The target is a pentapeptide repeat-containing protein from Enterobacterales, possibly a single domain of it.

Target sequence: FMLCDFSGADLTGTEFIGCQFYDRDSRQGGNFSRVILKDASFRSCDLSMADFRYASALGLEIRECRAQG

Starting minibinder, 94 residues: NLNKSKEQQPFKIEAKGVKVYVFLEKRGNKVIVREKLKKDPGVKDPEEILKNLGKDRIIELLIRAFKARFPDAEIVYEEPSEDGEEEFERLRRQ

Modelled complex:
């Protein structure tokens, strides 16, 4: 089970609340490459080291999140 | 209209009464970046709040994600001409 691998997924309208996508052991952030995040939201999440390459983020909301790296 | 939605990507960053609306648009050989800050009454240092949140890092991440679809395009920063919230809501409904 890869930690937080959402690559290629359709996450339209998905709400992520209080999520820690960064894994300290592997030092990997969440994999959101090629995801669809239309009207999705992150609230109080740790987006450190997250990969958003080729993601579609139309209408994405990011509330009270942190992003380091 | 589908081509327009592929060429535009509005997103919003919000914390502690401060909102930043960011509008990414591919226009010809350019990726246009516009951002509009809006704060609630009583917020005294919105830039410090956004700095502590990592706003610039988040915006850079999402610009890079959008530009990856247009590798030859030049990034250009422009001032927005509309109210940020109104434009964000209009564009997300495409």
């Amino acid at each position: 089970f890869m930690l937080c691998d959402f690559s290629g997924a359709d996450l339209t309208g998905t709400e992520f609340i209080g999520c820690q996508f960064y894994d300290r052991d592997s030092r990997q952030g969440g994999n959101f490459s090629r995801v669809i995040l239309k009207d999705a939201s992150f609230r109080s999440c740790d987006l450190s080291m997250a990969d958003f390459r080729y993601a579609s983020a139309l209408g994405l909301e990011i509330r009270e999140c942190r992003a380091q790296g | 209209n589908l081509n327009k939605s592929k060429e535009q990507q509005p997103f919003k960053i919000e914390a502690k009464g401060v909102k930043v609306y960011v509008f990414l648009e591919k226009r010809g050989n350019k990726v246009i970046v516009r951002e509009k800050l809006k704060k609630d009454p009583g917020v005294k240092d919105p830039e410090e709040i956004l700095k502590n949140l990592g706003k610039d890092r988040i915006i850079e991440l999402l610009i890079r994600a959008f530009k990856a679809r247009f590798p030859d395009a030049e990034i250009v920063y422009e001032e927005p001409s509309e109210d940020g919230e109104e434009e964000f809501e209009r564009l997300r409904r495409q």

The site centers on the target strand E61 to R63 and its neighboring loops. The binder's first strand pairs with this edge through backbone hydrogen bonds. Its third helix lies against target F52, Y54 and A67, and its fourth reaches D39, G59 and E61. Every structure here, and every gain, loss or lack of change, is computed rather than measured.

Trial 1 makes the binder edit E14K. In the first strand, E14 pairs with the backbone of target I62 and E64 and forms a salt bridge with R63. Computed binding goes down. No reliable pose emerges, but repulsion between lysine and target R63 is a plausible cause. An edit carries forward only if it improves on the running best, so the starting design stays.

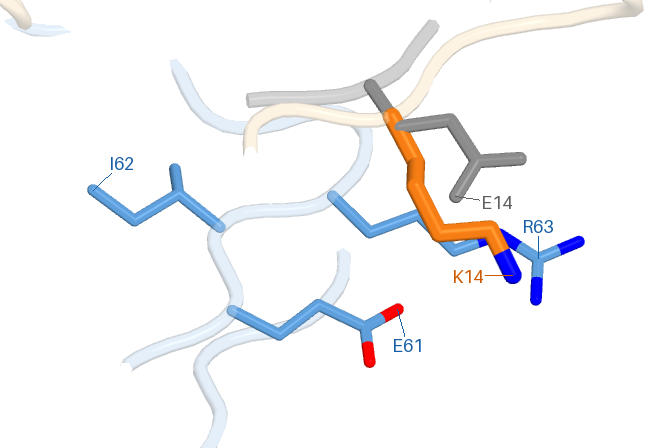
E14K near target E61, I62 and R63, with the old side chain gray, the new one orange and target residues blue. These views use one predicted model apiece and draw its polar contacts as dashes; only those that persist from model to model count as bonds in the text.

Trial 2 is P10V, at a first-strand proline that rests on target L58 and hydrogen-bonds to the G59 backbone. The edit is predicted to be tolerated, with no real gain, and is not kept. Valine retains those contacts and adds a backbone bond to target L60. Elsewhere, new contacts with target R53, Y54 and A55 may be offset by lost packing on L60 and A67.

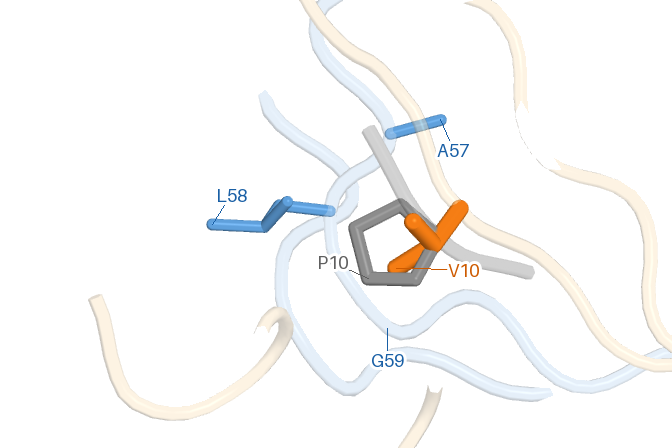
P10V beside target A57, L58 and G59.

Trial 3 tests L91H in the fourth helix, where leucine only grazes target L58. The design comes out behind in the prediction and cannot be placed with confidence. So light a contact explains little, though the position may prefer a nonpolar side chain.

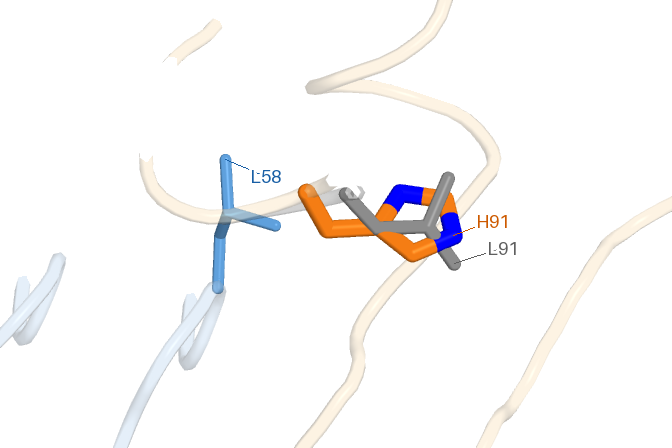
L91H beside target L58.

Trial 4 makes L61F, at a third-helix leucine lying against target F52. Computed binding drops sharply. With no dependable model, we can only infer that the larger, rigid ring fits poorly between helix and target.

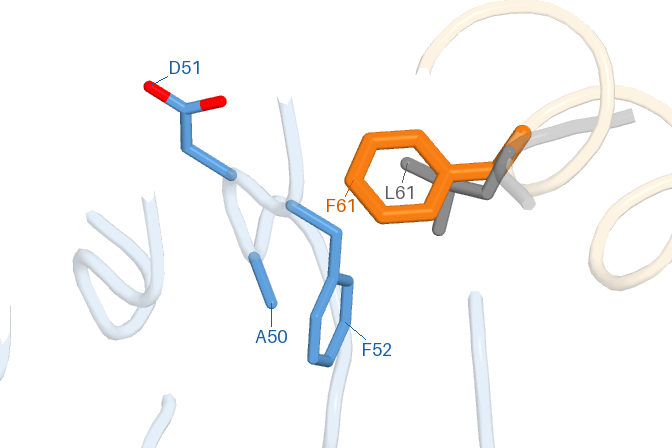
L61F near target A50, D51 and F52.

Trial 5 is R92K. From the fourth helix, arginine forms salt bridges with target D39 and E61 and hydrogen-bonds to the G59 backbone. The result is a poorer predicted binder with an uncertain pose. Lysine keeps the charge, which suggests that arginine's broad, forked tip matters for reaching several partners at once.

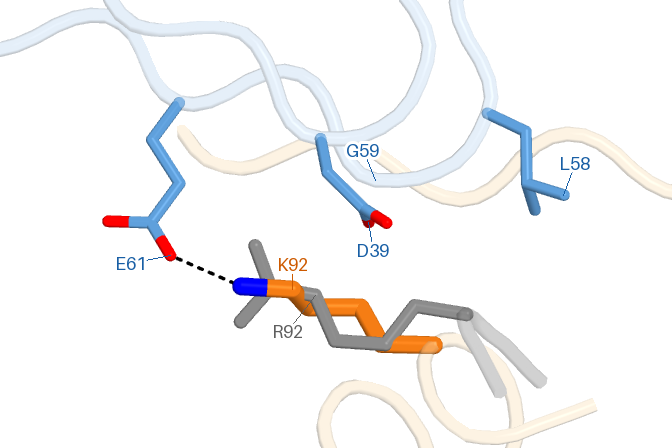
R92K with target D39, L58, G59 and E61.

Trial 6 makes A15K, at a first-strand alanine touching target E64. Computed binding is essentially unchanged, and alanine stays. Lysine only brushes target E64 and C65, while binder L53 loses its packing on both. These contacts apparently contribute little.

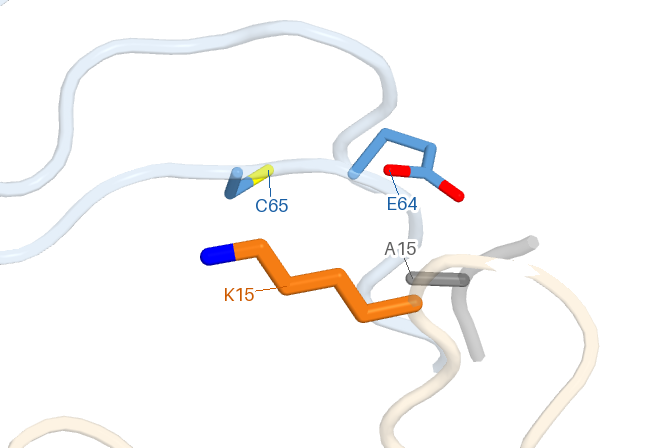
A15K beside target E64 and C65.

Trial 7 combines L37I and R92K. L37, in the third strand, has no consistent target contact, while R92 links target D39, G59 and E61. The pair is predicted to be very damaging, and no trustworthy pose results. Since R92K alone costs less, L37I probably adds harm, perhaps by disturbing the binder's fold.

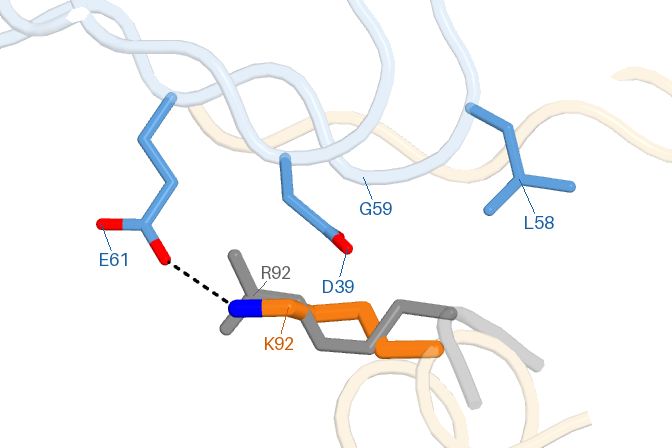
R92K near target D39, L58, G59 and E61.

Trial 8 pairs Q9M with L91I. In the first strand, Q9 touches target A57 and hydrogen-bonds to its backbone, while L91 grazes target L58. The design comes out ahead in the prediction and becomes the running best. Methionine gives up the hydrogen bond but lies across target S56 and A57, isoleucine still only skims L58, and binder R92 gains packing on target G59. Better packing may be the reason, but neither edit can be credited separately.

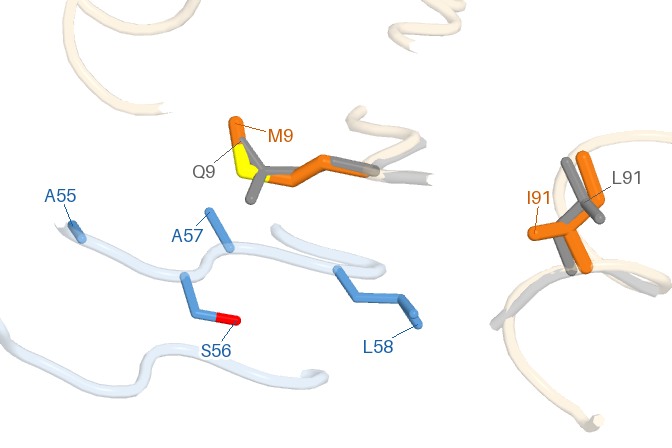
Q9M and L91I with target A55, S56, A57 and L58.

Trial 9 tests P10W, at the proline contacting target L58 and G59. It is computed to be unfavorable. Tryptophan adds backbone bonds to target A57 and L60, and other contacts appear, but binder M9, I58 and L62 lose their packing on target S56, A67 and L60, respectively. The bulky ring may shift the binder at a cost the new bonds cannot repay.

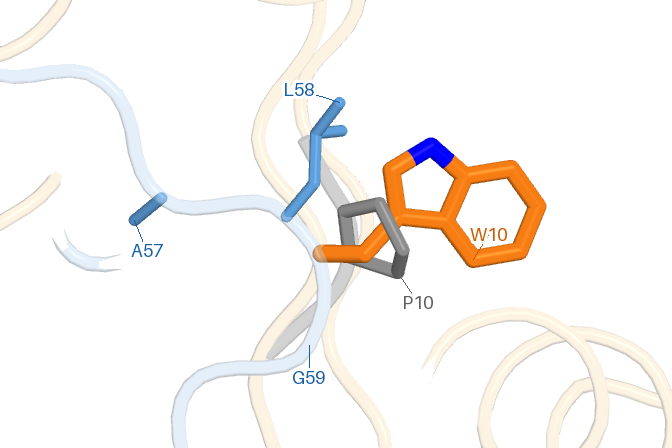
P10W beside target A57, L58 and G59.

Trial 10 is K12H. This first-strand lysine pairs with the backbone of target L60 and I62 and lies along E61, forming a salt bridge with it. The design is a far poorer predicted binder. Its pose is unresolved, but histidine, shorter and mostly neutral, is unlikely to replace that charge pairing.

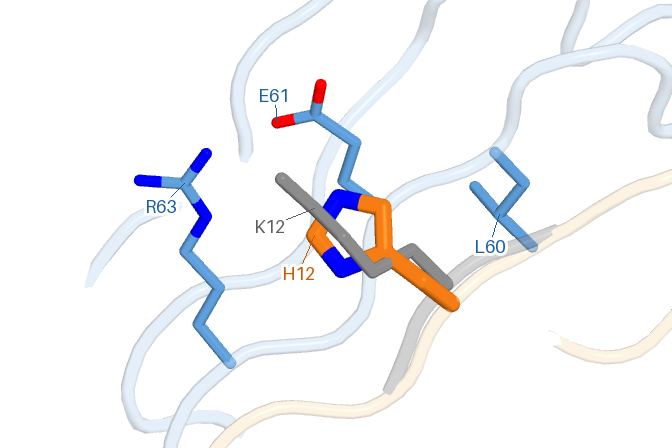
K12H near target L60, E61 and R63.

Trial 11 joins Q8L to R92K. Q8, in the first strand, lightly touches target L58, and R92 engages target D39, G59 and E61. Computed binding goes down. Leucine remains as peripheral as glutamine was. Lysine still meets target G59 and E61 but loses the D39 salt bridge and the G59 hydrogen bond, which may also explain trial 5.

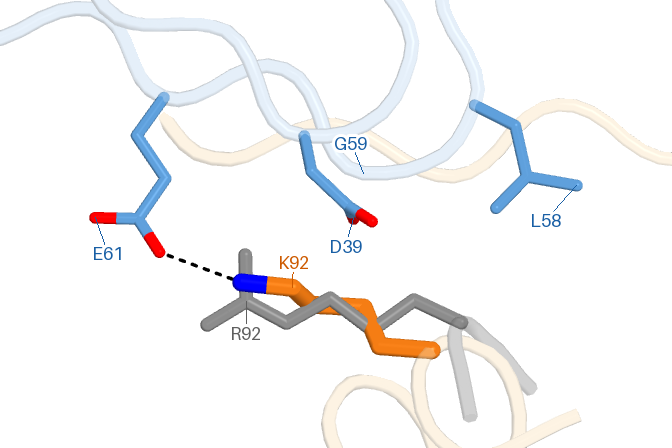
R92K beside target D39, L58, G59 and E61.

Trial 12 makes I58E, at a third-helix isoleucine nestled against target I62 and A67. The edit is computed to be strongly unfavorable. No convincing complex emerges, and the likely problem is the cost of burying a charge in a nonpolar patch.

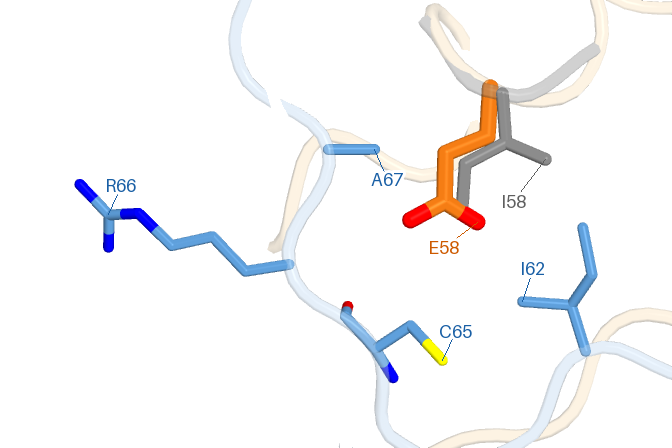
I58E with target I62, C65, R66 and A67.

Trial 13 tests E14R. In the running best, E14 retains its backbone bonds to target I62 and E64, although the R63 salt bridge is no longer seen. The design comes out far behind in the prediction. Arginine keeps the pairing and gains a salt bridge with target E61, but it presses against the positive R63. Binder I13 also loses its packing on target I62, and binder R92 its bond to target G59. Charge repulsion would account for both this result and E14K.

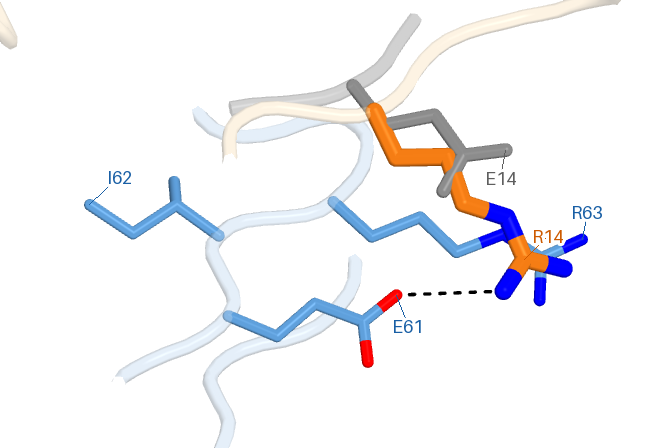
E14R near target E61, I62 and R63.

Trial 14 is K16E, in the loop after the first strand, where the binder's backbone hydrogen-bonds to target E64. Computed binding goes up, and the edit joins the running best. The contact is unchanged, so it does not explain the gain. One possibility is that a negative charge better suits the nearby target R66.

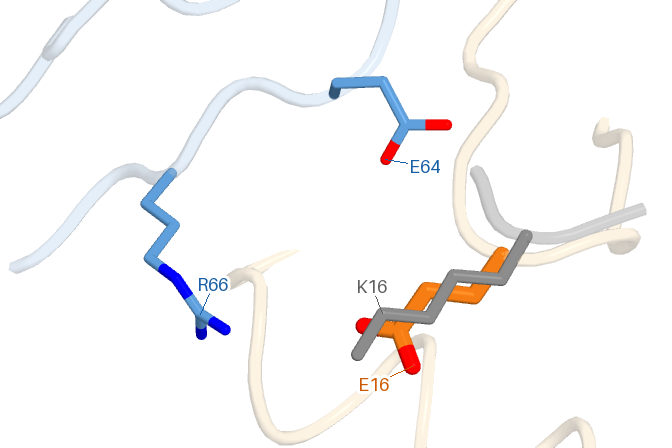
K16E beside target E64 and R66.

Trial 15 makes E87L, at a fourth-helix glutamate with no lasting target contact. The edit is predicted to be damaging. Leucine makes no steady contact either, so the interface offers no explanation. A polar residue may simply suit this part of the binder better.

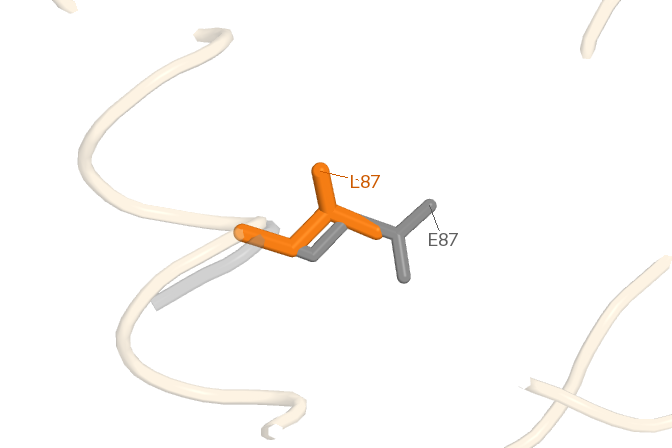
E87L, with no target residue close enough to be drawn.

Trial 16 tests R57Y, at a third-helix arginine resting on target A67 and G69. It is predicted to be advantageous and is carried forward. Tyrosine keeps those contacts, adds target Q68 and hydrogen-bonds to the M49 backbone. Binder K12 regains a salt bridge with target E61 that had lapsed, while binder L62 loses touch with target L60. The ring probably supplies a broad packing surface while its hydroxyl reaches a neighboring loop.

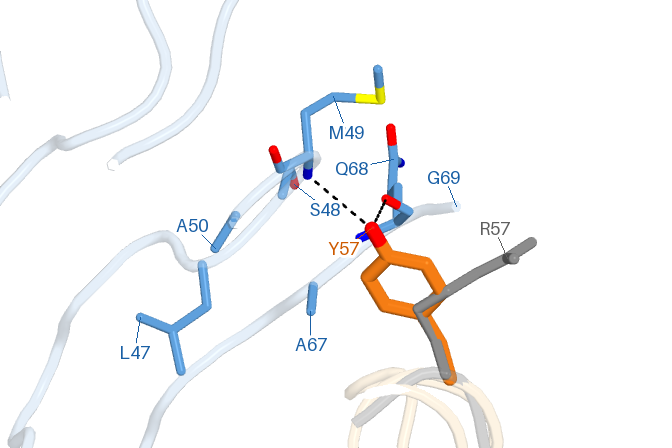
R57Y with target L47 to A50 and A67 to G69.

Trial 17 applies P10V to the new running best, where proline still contacts target L58 and G59. Computed binding goes down, and proline stays. Valine adds backbone bonds to target A57 and L60, and the third helix gains contacts with target Y54, but binder M9 leaves target S56, as it does with P10W. This may be why an edit tolerated in the starting design, which lacks M9, now carries a cost.

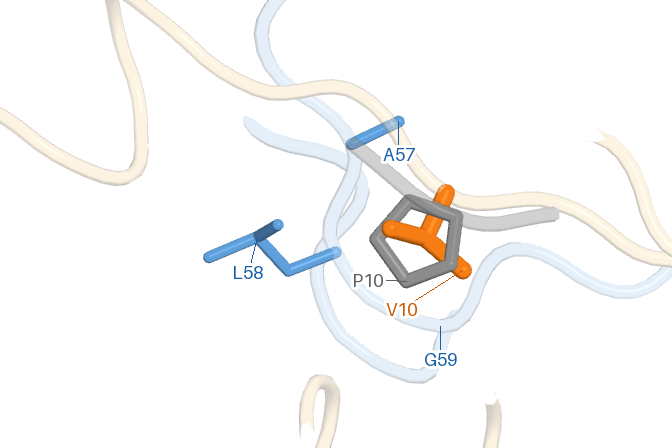
P10V near target A57, L58 and G59.

The best design overall comes from trial 16 and carries Q9M, K16E, R57Y and L91I. It is a far better predicted binder than the start, and its interface is modelled with confidence.

Final sequence: NLNKSKEQMPFKIEAEGVKVYVFLEKRGNKVIVREKLKKDPGVKDPEEILKNLGKDYIIELLIRAFKARFPDAEIVYEEPSEDGEEEFERIRRQ

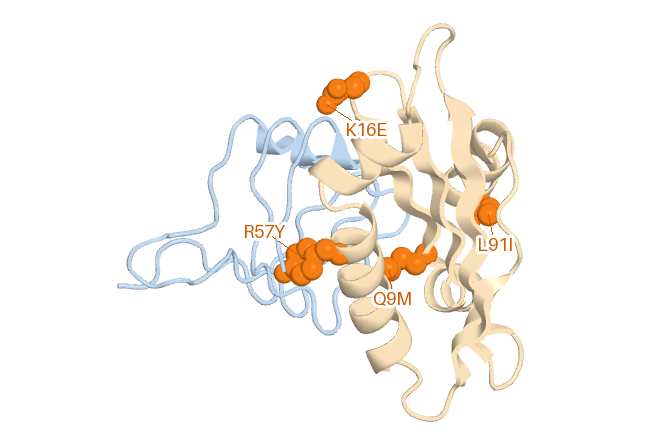
The final complex, with the target pale blue, the binder pale orange and side chains that differ from the start as orange spheres.

The predictions favor a binder whose strand pairs with target G59 to E64 through binder positions 10, 12 and 14. Neither valine nor tryptophan improves on proline at 10, despite their added backbone bonds. Position 12 favors lysine facing target E61, and 14 favors glutamate over a positive residue beside target R63. In the adjoining loop, 16 also does better as glutamate than as lysine.

On the binder's helices, the predictions favor tyrosine at 57 between target M49 and the A67 loop, isoleucine at 58 on target I62 and A67, leucine at 61 against target F52, and arginine at 92 spanning target D39, G59 and E61. Binder M9 and I91 are favored as a pair. The computed results argue against a positive charge at 14, an acid at 58, phenylalanine at 61, histidine at 12 or 91, and lysine at 92. They also advise care at binder positions 37 and 87, where an edit can apparently cost predicted binding even away from the interface.